Researcher: The target is the single-stranded DNA-binding protein of Xylella fastidiosa, possibly one domain of it, and the binder is a nanobody.

Target sequence: MSIVRVKDTVLIERSVNTKMGPQVFREQRASVVMGGAYETVFNLKLGTDPLYFTGDYLIHPDSYGTDDYGNLVLRRIKLISLSSALKEFASKESVSLVSSKVA

Starting nanobody: QLQLQESGPGLVKPSETLSLTCTVSGGSLLRYYDRWGWIRQPPGKGLEWIGHISSSGRIYYNPSLENRVTISVDTSKNQFSLKLSSVTAADTAVYYCARVSFSMFDDDYSMYRGQGTLVTVSS

Predicted complex (target, then binder):
């Protein structure tokens, strides 16, 4: 449900006018994979990061924080490769299963 | 509670440097969706932006002022400052420090500003 899909590597640069001057955003098109084969499209804010390669991702834990009242909030969304995350999880499960045989 | 407090001299002589400090309490500088900066309002005129600090710490200036303005940041004190050199009477204004906060979902933003401080440029 939290899978983020990147289908192209097109940089979107756009400016937003504010009362404190124009603010430039660097963005990349992405989508959240929803149930029932639906995807919700959004523009991923890159900050100073490079474009993501095409592929499937998870939302990186660094995307989360708390506000001044202790509420969980989503900050700038950052991605971690689904393949890298699954490889790390699969490796830990394999090692964990072997190690926990004593327990 | 977020609070922005401007401090600095309210009277500056022509040709000298206007210097102000904004002290931020109840918030943190350099959050991605926040921008921190300075705006001013000359008597009887609209707001004019001076410059702002991006989430990366890079500083952007209004082109009309950029050869005279310096903004600096001190994250250890949660402060940022303004220096405007070679002032004239045209620089008399109420100066505000401010935060612009963007929505993560669209281009909507809100602005929170301090009470403002009048700086008069006079002999």
């Amino acid at each position: 449900m939290s899978i983020v899909r990147v289908k192209d590597t097109v940089l979107i640069e756009r400016s937003v006018n504010t009362k404190m001057g124009p603010q430039v955003f660097r963005e990349q098109r992405a989508s959240v994979v929803m149930g029932g084969a639906y995807e919700t499209v959004f523009n991923l804010k890159l900050g100073t990061d490079p474009l993501y390669f095409t592929g499937d991702y998870l939302i990186h834990p660094d995307s989360y924080g708390t506000d001044d009242y202790g509420n969980l909030v989503l900050r700038r969304i950052k991605l971690i490769s689904l393949s890298s995350a699954l490889k790390e999880f699969a490796s830990k499960e394999s090692v964990s299963l072997v190690s926990s045989k004593v327990a | 509670q977020l609070q922005l407090q401007e401090s600095g001299p309210g009277l500056v002589k022509p040709s000298e440097t206007l210097s102000l400090t904004c002290t931020v309490s109840g918030g943190s500088l350099l959050r991605y969706y926040d921008r921190w900066g300075w705006i001013r309002q000359p008597p009887g005129k609209g707001l004019e932006w001076i410059g702002h600090i991006s989430s990366s710490g890079r500083i952007y200036y209004n082109p009309s002022l950029e050869n005279r303005v310096t903004i600096s940041v001190d994250t250890s004190k949660n402060q940022f400052s303004l220096k405007l050199s070679s002032v004239t009477a045209a620089d008399t204004a109420v100066y505000y420090c401010a935060r612009v906060s963007f929505s993560m979902f669209d281009d909507d933003y809100s602005m929170y500003r301090g009470q403002g401080t009048l700086v008069t440029v006079s002999s």

How does this design sit?

Modeller: All the structures and binding outcomes here come from computation, not measurement. Numbering runs sequentially along each chain, without an antibody scheme.

The target's loop residue M20 lies against the binder's I39, W49, H52 and V100. CDR3 covers nearby strand residues, including target V16, T18 and F25, while CDR1 reaches a basic patch formed by target K45, R75 and R76.

Researcher: What does F102I do in CDR3?

Modeller: F102 rests against target V16, T18, Q23 and F25. The swap is expected to hurt. The variant cannot be placed reliably, so its contacts are unknown, but a broad aromatic ring probably spans these four residues better than a smaller aliphatic group.

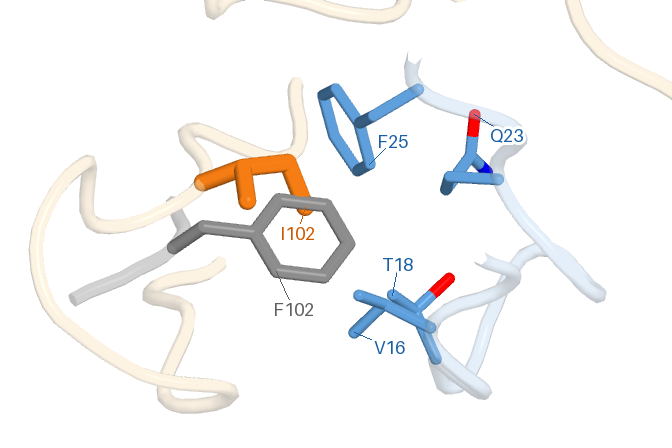
F102I, with the old side chain in gray, the new one in orange, and target V16, T18, Q23 and F25 in blue. Here and below, any dashes link polar atoms that lie close in one sampled model; the text counts only contacts that most of the models share.

Researcher: And S56Q, in CDR2?

Modeller: S56 only grazes target T48. The prediction is essentially unchanged. The longer glutamine settles against T48, but that extra contact seems to be worth little.

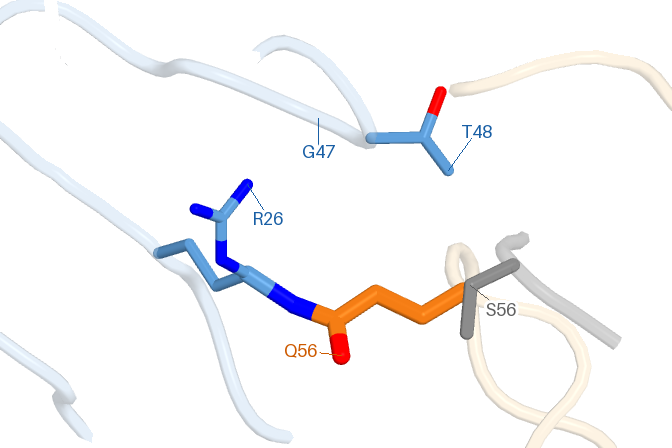
S56Q near target R26, G47 and T48, with the old binder overlaid on the new pose.

Researcher: What about Y32E, in CDR1?

Modeller: Y32 lies against target K45, G47 and R76. This swap should neither help nor hurt. Glutamate keeps the R76 contact and makes a salt bridge there, while binder H52 gains a hydrogen bond to the backbone of target P22. The charge pairing may compensate for the lost ring.

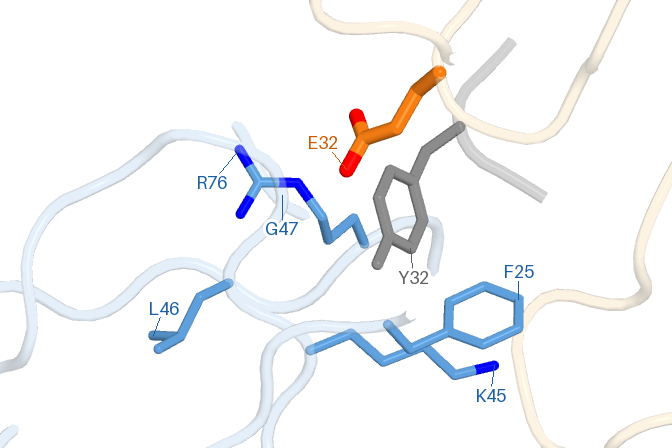
Y32E with target F25, K45, L46, G47 and R76.

Researcher: How does A98Y fare?

Modeller: A98, at the base of CDR3, just brushes target M20. Tyrosine is expected to hurt badly. No dependable pose emerges; the likely trouble is that a large ring crowds the space M20 occupies.

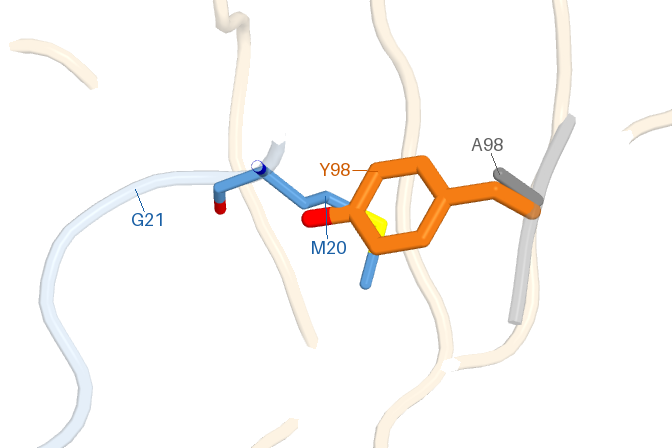
A98Y overlaid on the earlier pose, beside target M20 and G21.

Researcher: G37 in CDR1 also lightly touches target M20. What happens with G37D?

Modeller: That is expected to hurt, and it leaves the binding pose uncertain. Aspartate would add bulk and charge beside a nonpolar methionine, probably where water cannot easily reach the carboxylate.

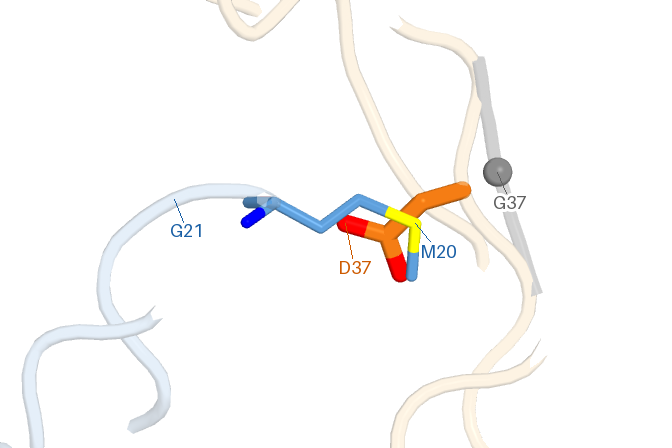
G37D overlaid on the earlier pose, beside target M20 and G21.

Researcher: And R31Q?

Modeller: R31, in CDR1, has no lasting contact with the target. The swap comes out neutral. Glutamine finds no partner either, which probably explains the tolerance. Elsewhere, binder Y32 gains packing and a hydrogen bond with target L46, and the backbone of binder M104 bonds to target K45, without evident benefit.

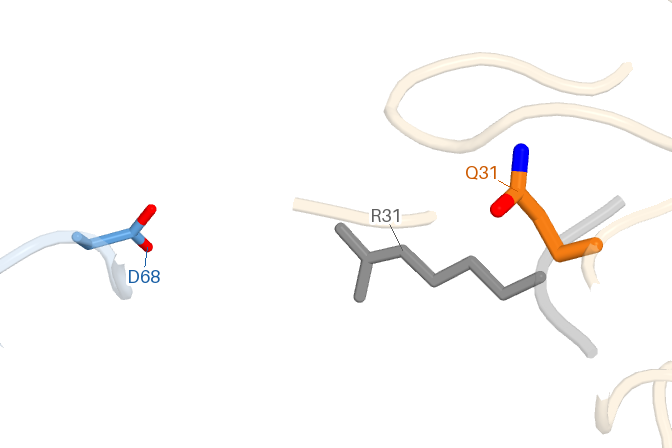
R31Q with target D68.

Researcher: What does Y109N change in CDR3?

Modeller: Y109 leans on target T18 and hydrogen-bonds to the backbone of target K19. The swap is expected to hurt a great deal. There is no trustworthy pose to inspect, but asparagine is presumably too short to supply both the packing and the distant hydrogen bond.

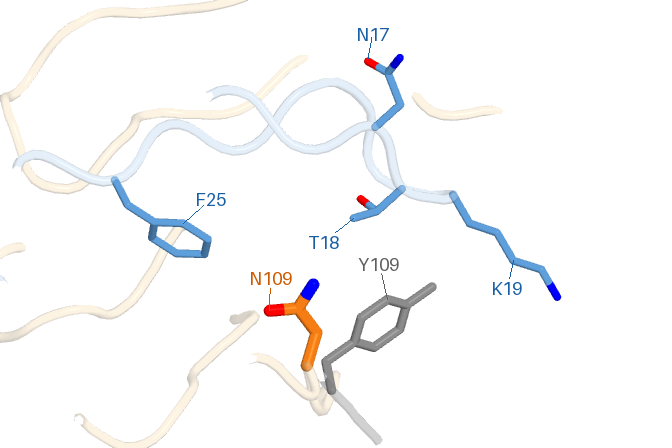
Y109N with target N17, T18, K19 and F25.

Researcher: What about M104Y, in the same loop?

Modeller: M104 sits against target L74. No real change is predicted. Tyrosine hydrogen-bonds to target R75 instead, apparently an even trade for the nonpolar contact.

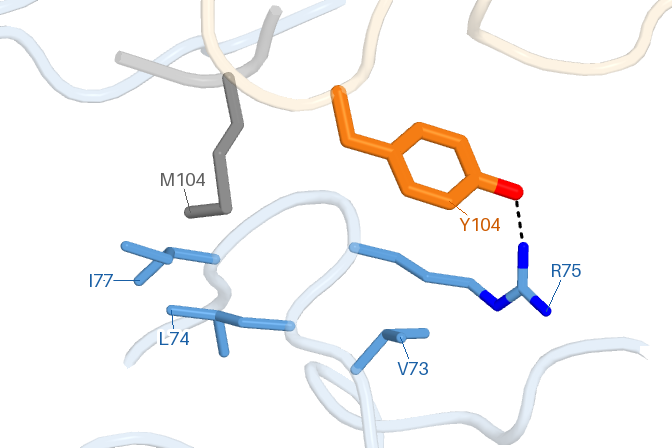
M104Y with target V73, L74, R75 and I77.

Researcher: How does F102L compare with the best design so far?

Modeller: That is still the starting design, whose F102 covers target V16, T18, Q23 and F25. Leucine is expected to hurt, and the variant has no well-defined placement. Together with the isoleucine trial, this suggests that hydrophobicity alone is insufficient and the ring's size or flatness matters.

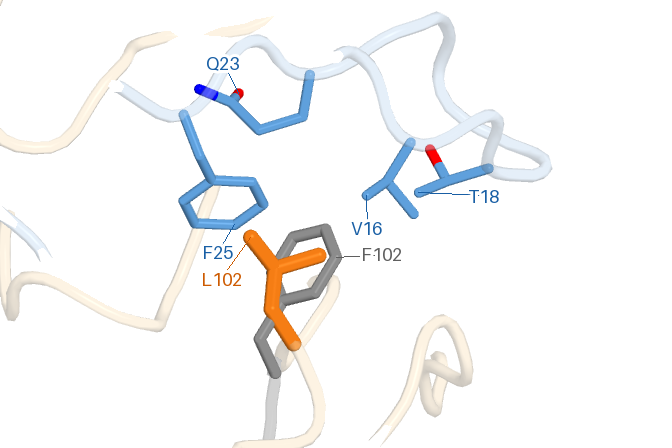
F102L overlaid on the earlier pose, with target V16, T18, Q23 and F25.

Researcher: And M104T, replacing the methionine that touches target L74?

Modeller: It comes out about level. Threonine hydrogen-bonds to the L74 backbone, and binder Y32 picks up target F25. With both a large and a small replacement tolerated, the methionine side chain looks dispensable.

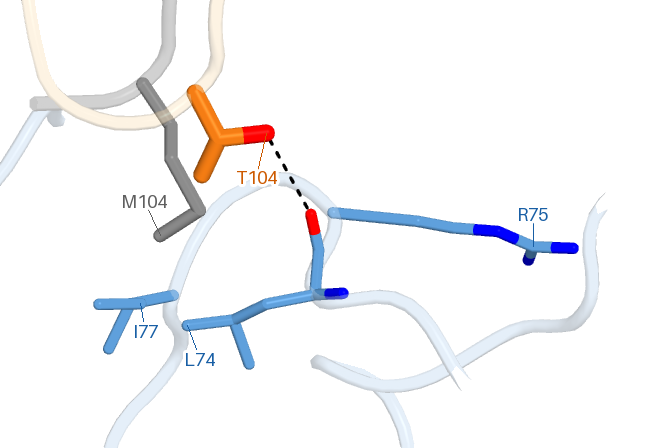
M104T with target L74, R75 and I77.

Researcher: What happens with Y109D?

Modeller: It removes the tyrosine that meets target T18 and the K19 backbone, and it is expected to hurt severely. The pose is unresolved. Aspartate is short, like asparagine, so the loss of the ring and its reach is a likelier shared cause than charge.

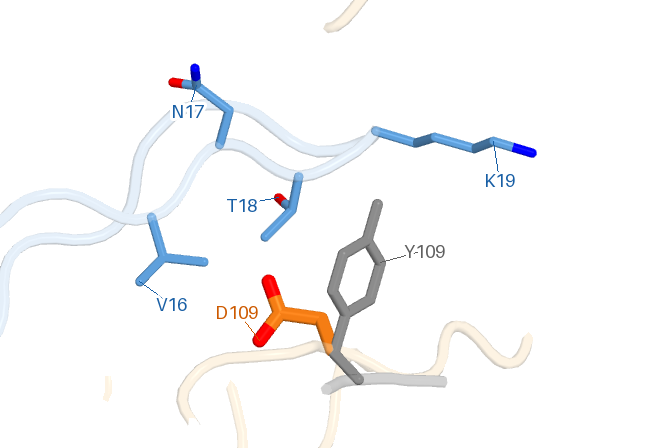
Y109D overlaid on the earlier pose, with target V16, N17, T18 and K19.

Researcher: What about R35L, in CDR1?

Modeller: R35 rests on target Q23. This swap is expected to help, and the variant becomes the best design so far. Leucine still touches Q23, whose hydrogen bond passes from binder H52 to binder S55. H52 now meets target G21 and bonds to the backbone of target P22. A compact, uncharged side chain may let that target loop settle closer.

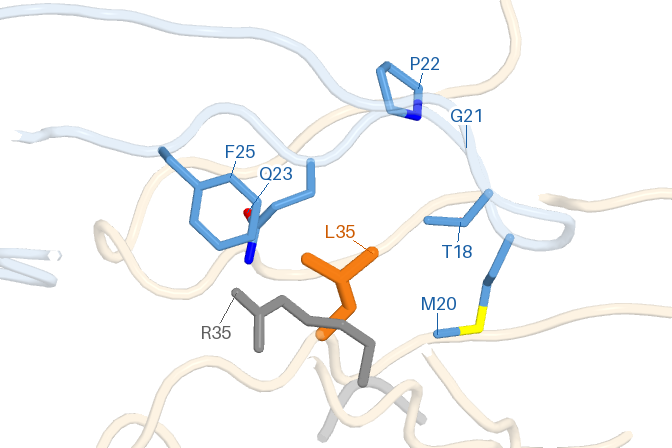
R35L with target T18, M20, G21, P22, Q23 and F25.

Researcher: With L35 carried forward, what does D106S do?

Modeller: D106, in CDR3, makes only glancing contact with target K45. Serine is expected to help, so it is kept too. It has no stable target contact in this variant, although binder Y33 gains one with target G47. The contacts do not clearly explain the gain; shedding a poorly paired charge is one possibility.

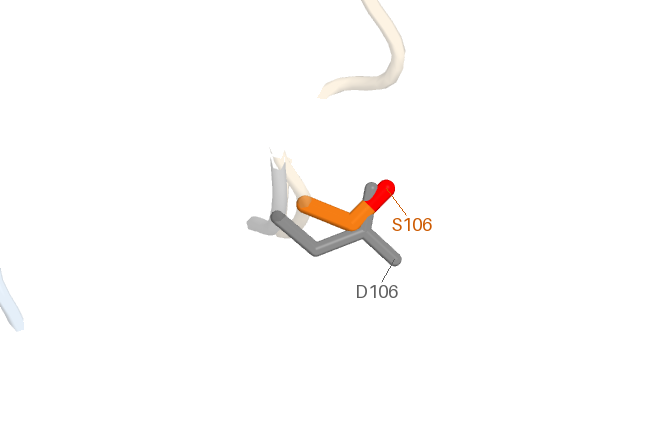
D106S, with no target residue near enough to draw.

Researcher: And S54L on top of those two?

Modeller: S54, in CDR2, skims target Q23. The outcome is much the same, so serine stays. Leucine makes fuller contact with Q23, and binder Y33 reaches target F25. However, hydrogen bonds from binder S55 to Q23 and from Y33 to the backbone of target I77 disappear, so gains and losses may cancel.

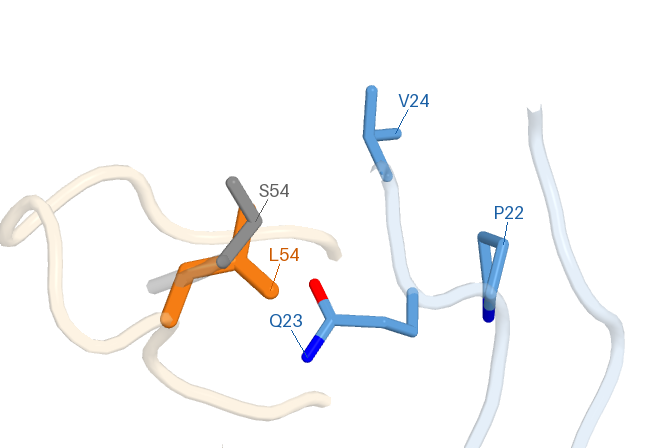
S54L with target P22, Q23 and V24.

Researcher: How does M104P fare?

Modeller: In the best design so far, M104 lies against target R75 and R76, and its backbone hydrogen-bonds to target K45. Proline is expected to help and is carried forward. It contacts target L74, R75 and R76. New salt bridges join binder D34 to target R75 and binder R99 to target D68, though R99 also approaches the like-charged R75. Binder Y33 loses its contacts with target Q23 and G47.

Proline restricts the backbone and may hold CDR3 in a suitable shape. Tyrosine and threonine would not do that, although they were tried in the starting design, which limits the comparison.

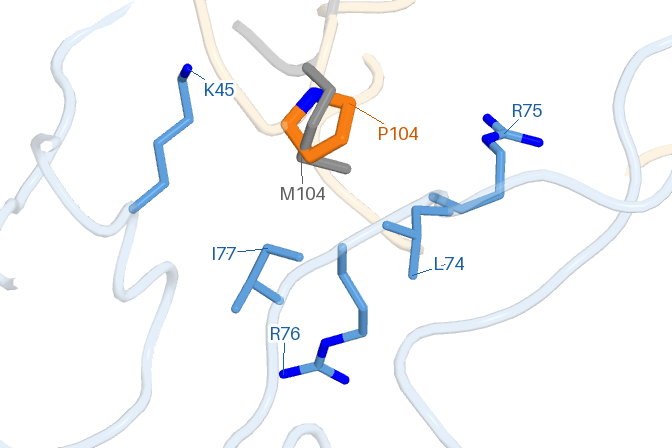
M104P with target K45, L74, R75, R76 and I77.

Researcher: What about Y32G?

Modeller: Y32 now lies along target R75 and R76. The swap is expected to hurt greatly. Glycine manages only a faint touch on target G47, and the salt bridges from binder D34 and R99 vanish, despite new hydrogen bonds to target Q23. Glutamate was tolerated in the starting design, so this position may need a side chain that engages R76, though not necessarily a ring. Glycine could also loosen CDR1.

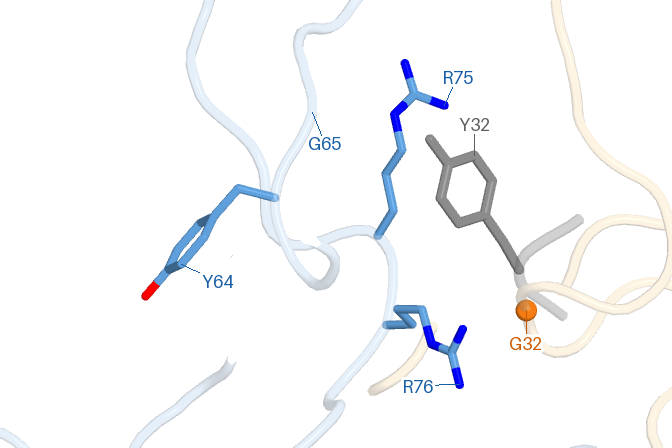
Y32G with target Y64, G65, R75 and R76.

Researcher: And Y33R, next door?

Modeller: Y33 presses against target K45 and R76 and hydrogen-bonds to the backbones of target K45 and I77. Arginine is expected to hurt by a wide margin. It scarcely reaches R76, binder Y32 loses target R75, and the same two salt bridges break. A positive charge probably suits this basic patch poorly, compounding the loss of tyrosine's contacts.

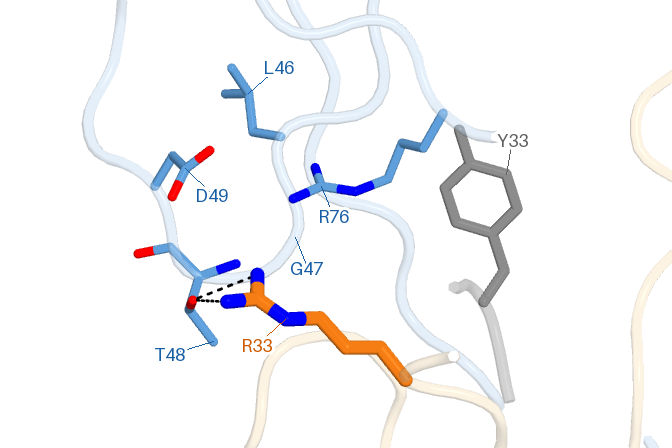
Y33R near target L46, G47, T48, D49 and R76, with the old binder overlaid on the new pose.

Researcher: What does L35I do?

Modeller: L35 touches target Q23. The swap makes no appreciable difference to the prediction, and leucine stays. Isoleucine contacts target M20 instead, suggesting that either medium-sized nonpolar side chain fits here.

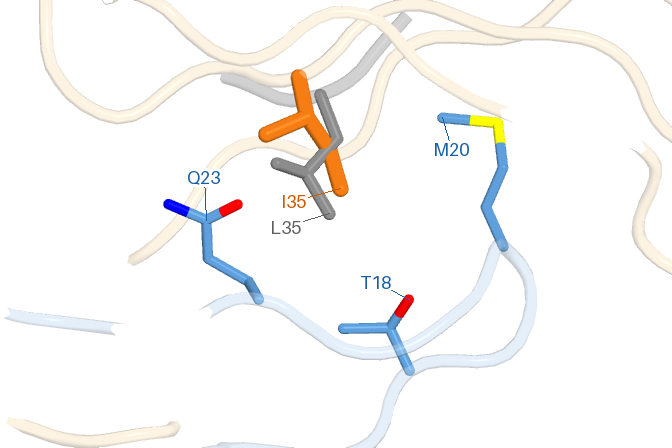
L35I with target T18, M20 and Q23.

Researcher: Which design is best overall?

Modeller: The one carrying R35L, D106S and M104P. It is predicted to be far better than the start, with moderate confidence in its modelled interface.

Final sequence: QLQLQESGPGLVKPSETLSLTCTVSGGSLLRYYDLWGWIRQPPGKGLEWIGHISSSGRIYYNPSLENRVTISVDTSKNQFSLKLSSVTAADTAVYYCARVSFSPFSDDYSMYRGQGTLVTVSS

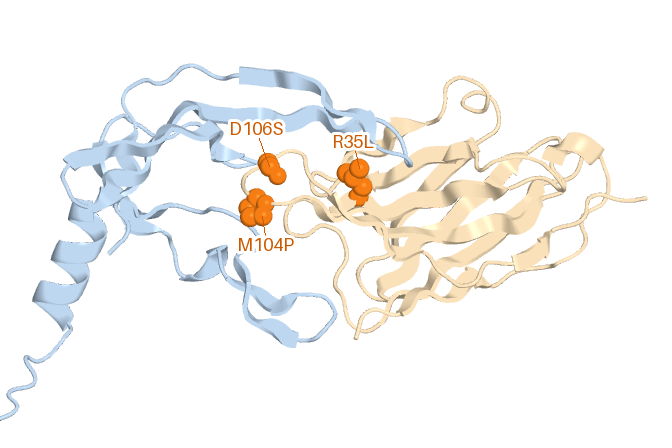
The final complex, with the target in pale blue, the binder in pale orange, and side chains that differ from the start as orange spheres.

Researcher: What does this target want from a binder?

Modeller: The predictions favor an uncrowded, largely nonpolar pocket for target M20, lined by binder I39, W49, H52 and V100. That means keeping G37 and A98 small, with leucine or isoleucine at binder position 35. Over the neighbouring target strands, they favor aromatic rings at binder F102 and Y109.

At the target's basic patch, they favor tyrosine at binder position 33 and a side chain at 32 that reaches target R76, supported by proline at 104 and serine over aspartate at 106. Binder positions 31, 54 and 56 look tolerant of the swaps tried. The predictions argue against adding bulk or charge beside target M20, replacing the rings at binder 102 or 109 with smaller groups, and putting glycine at 32 or arginine at 33.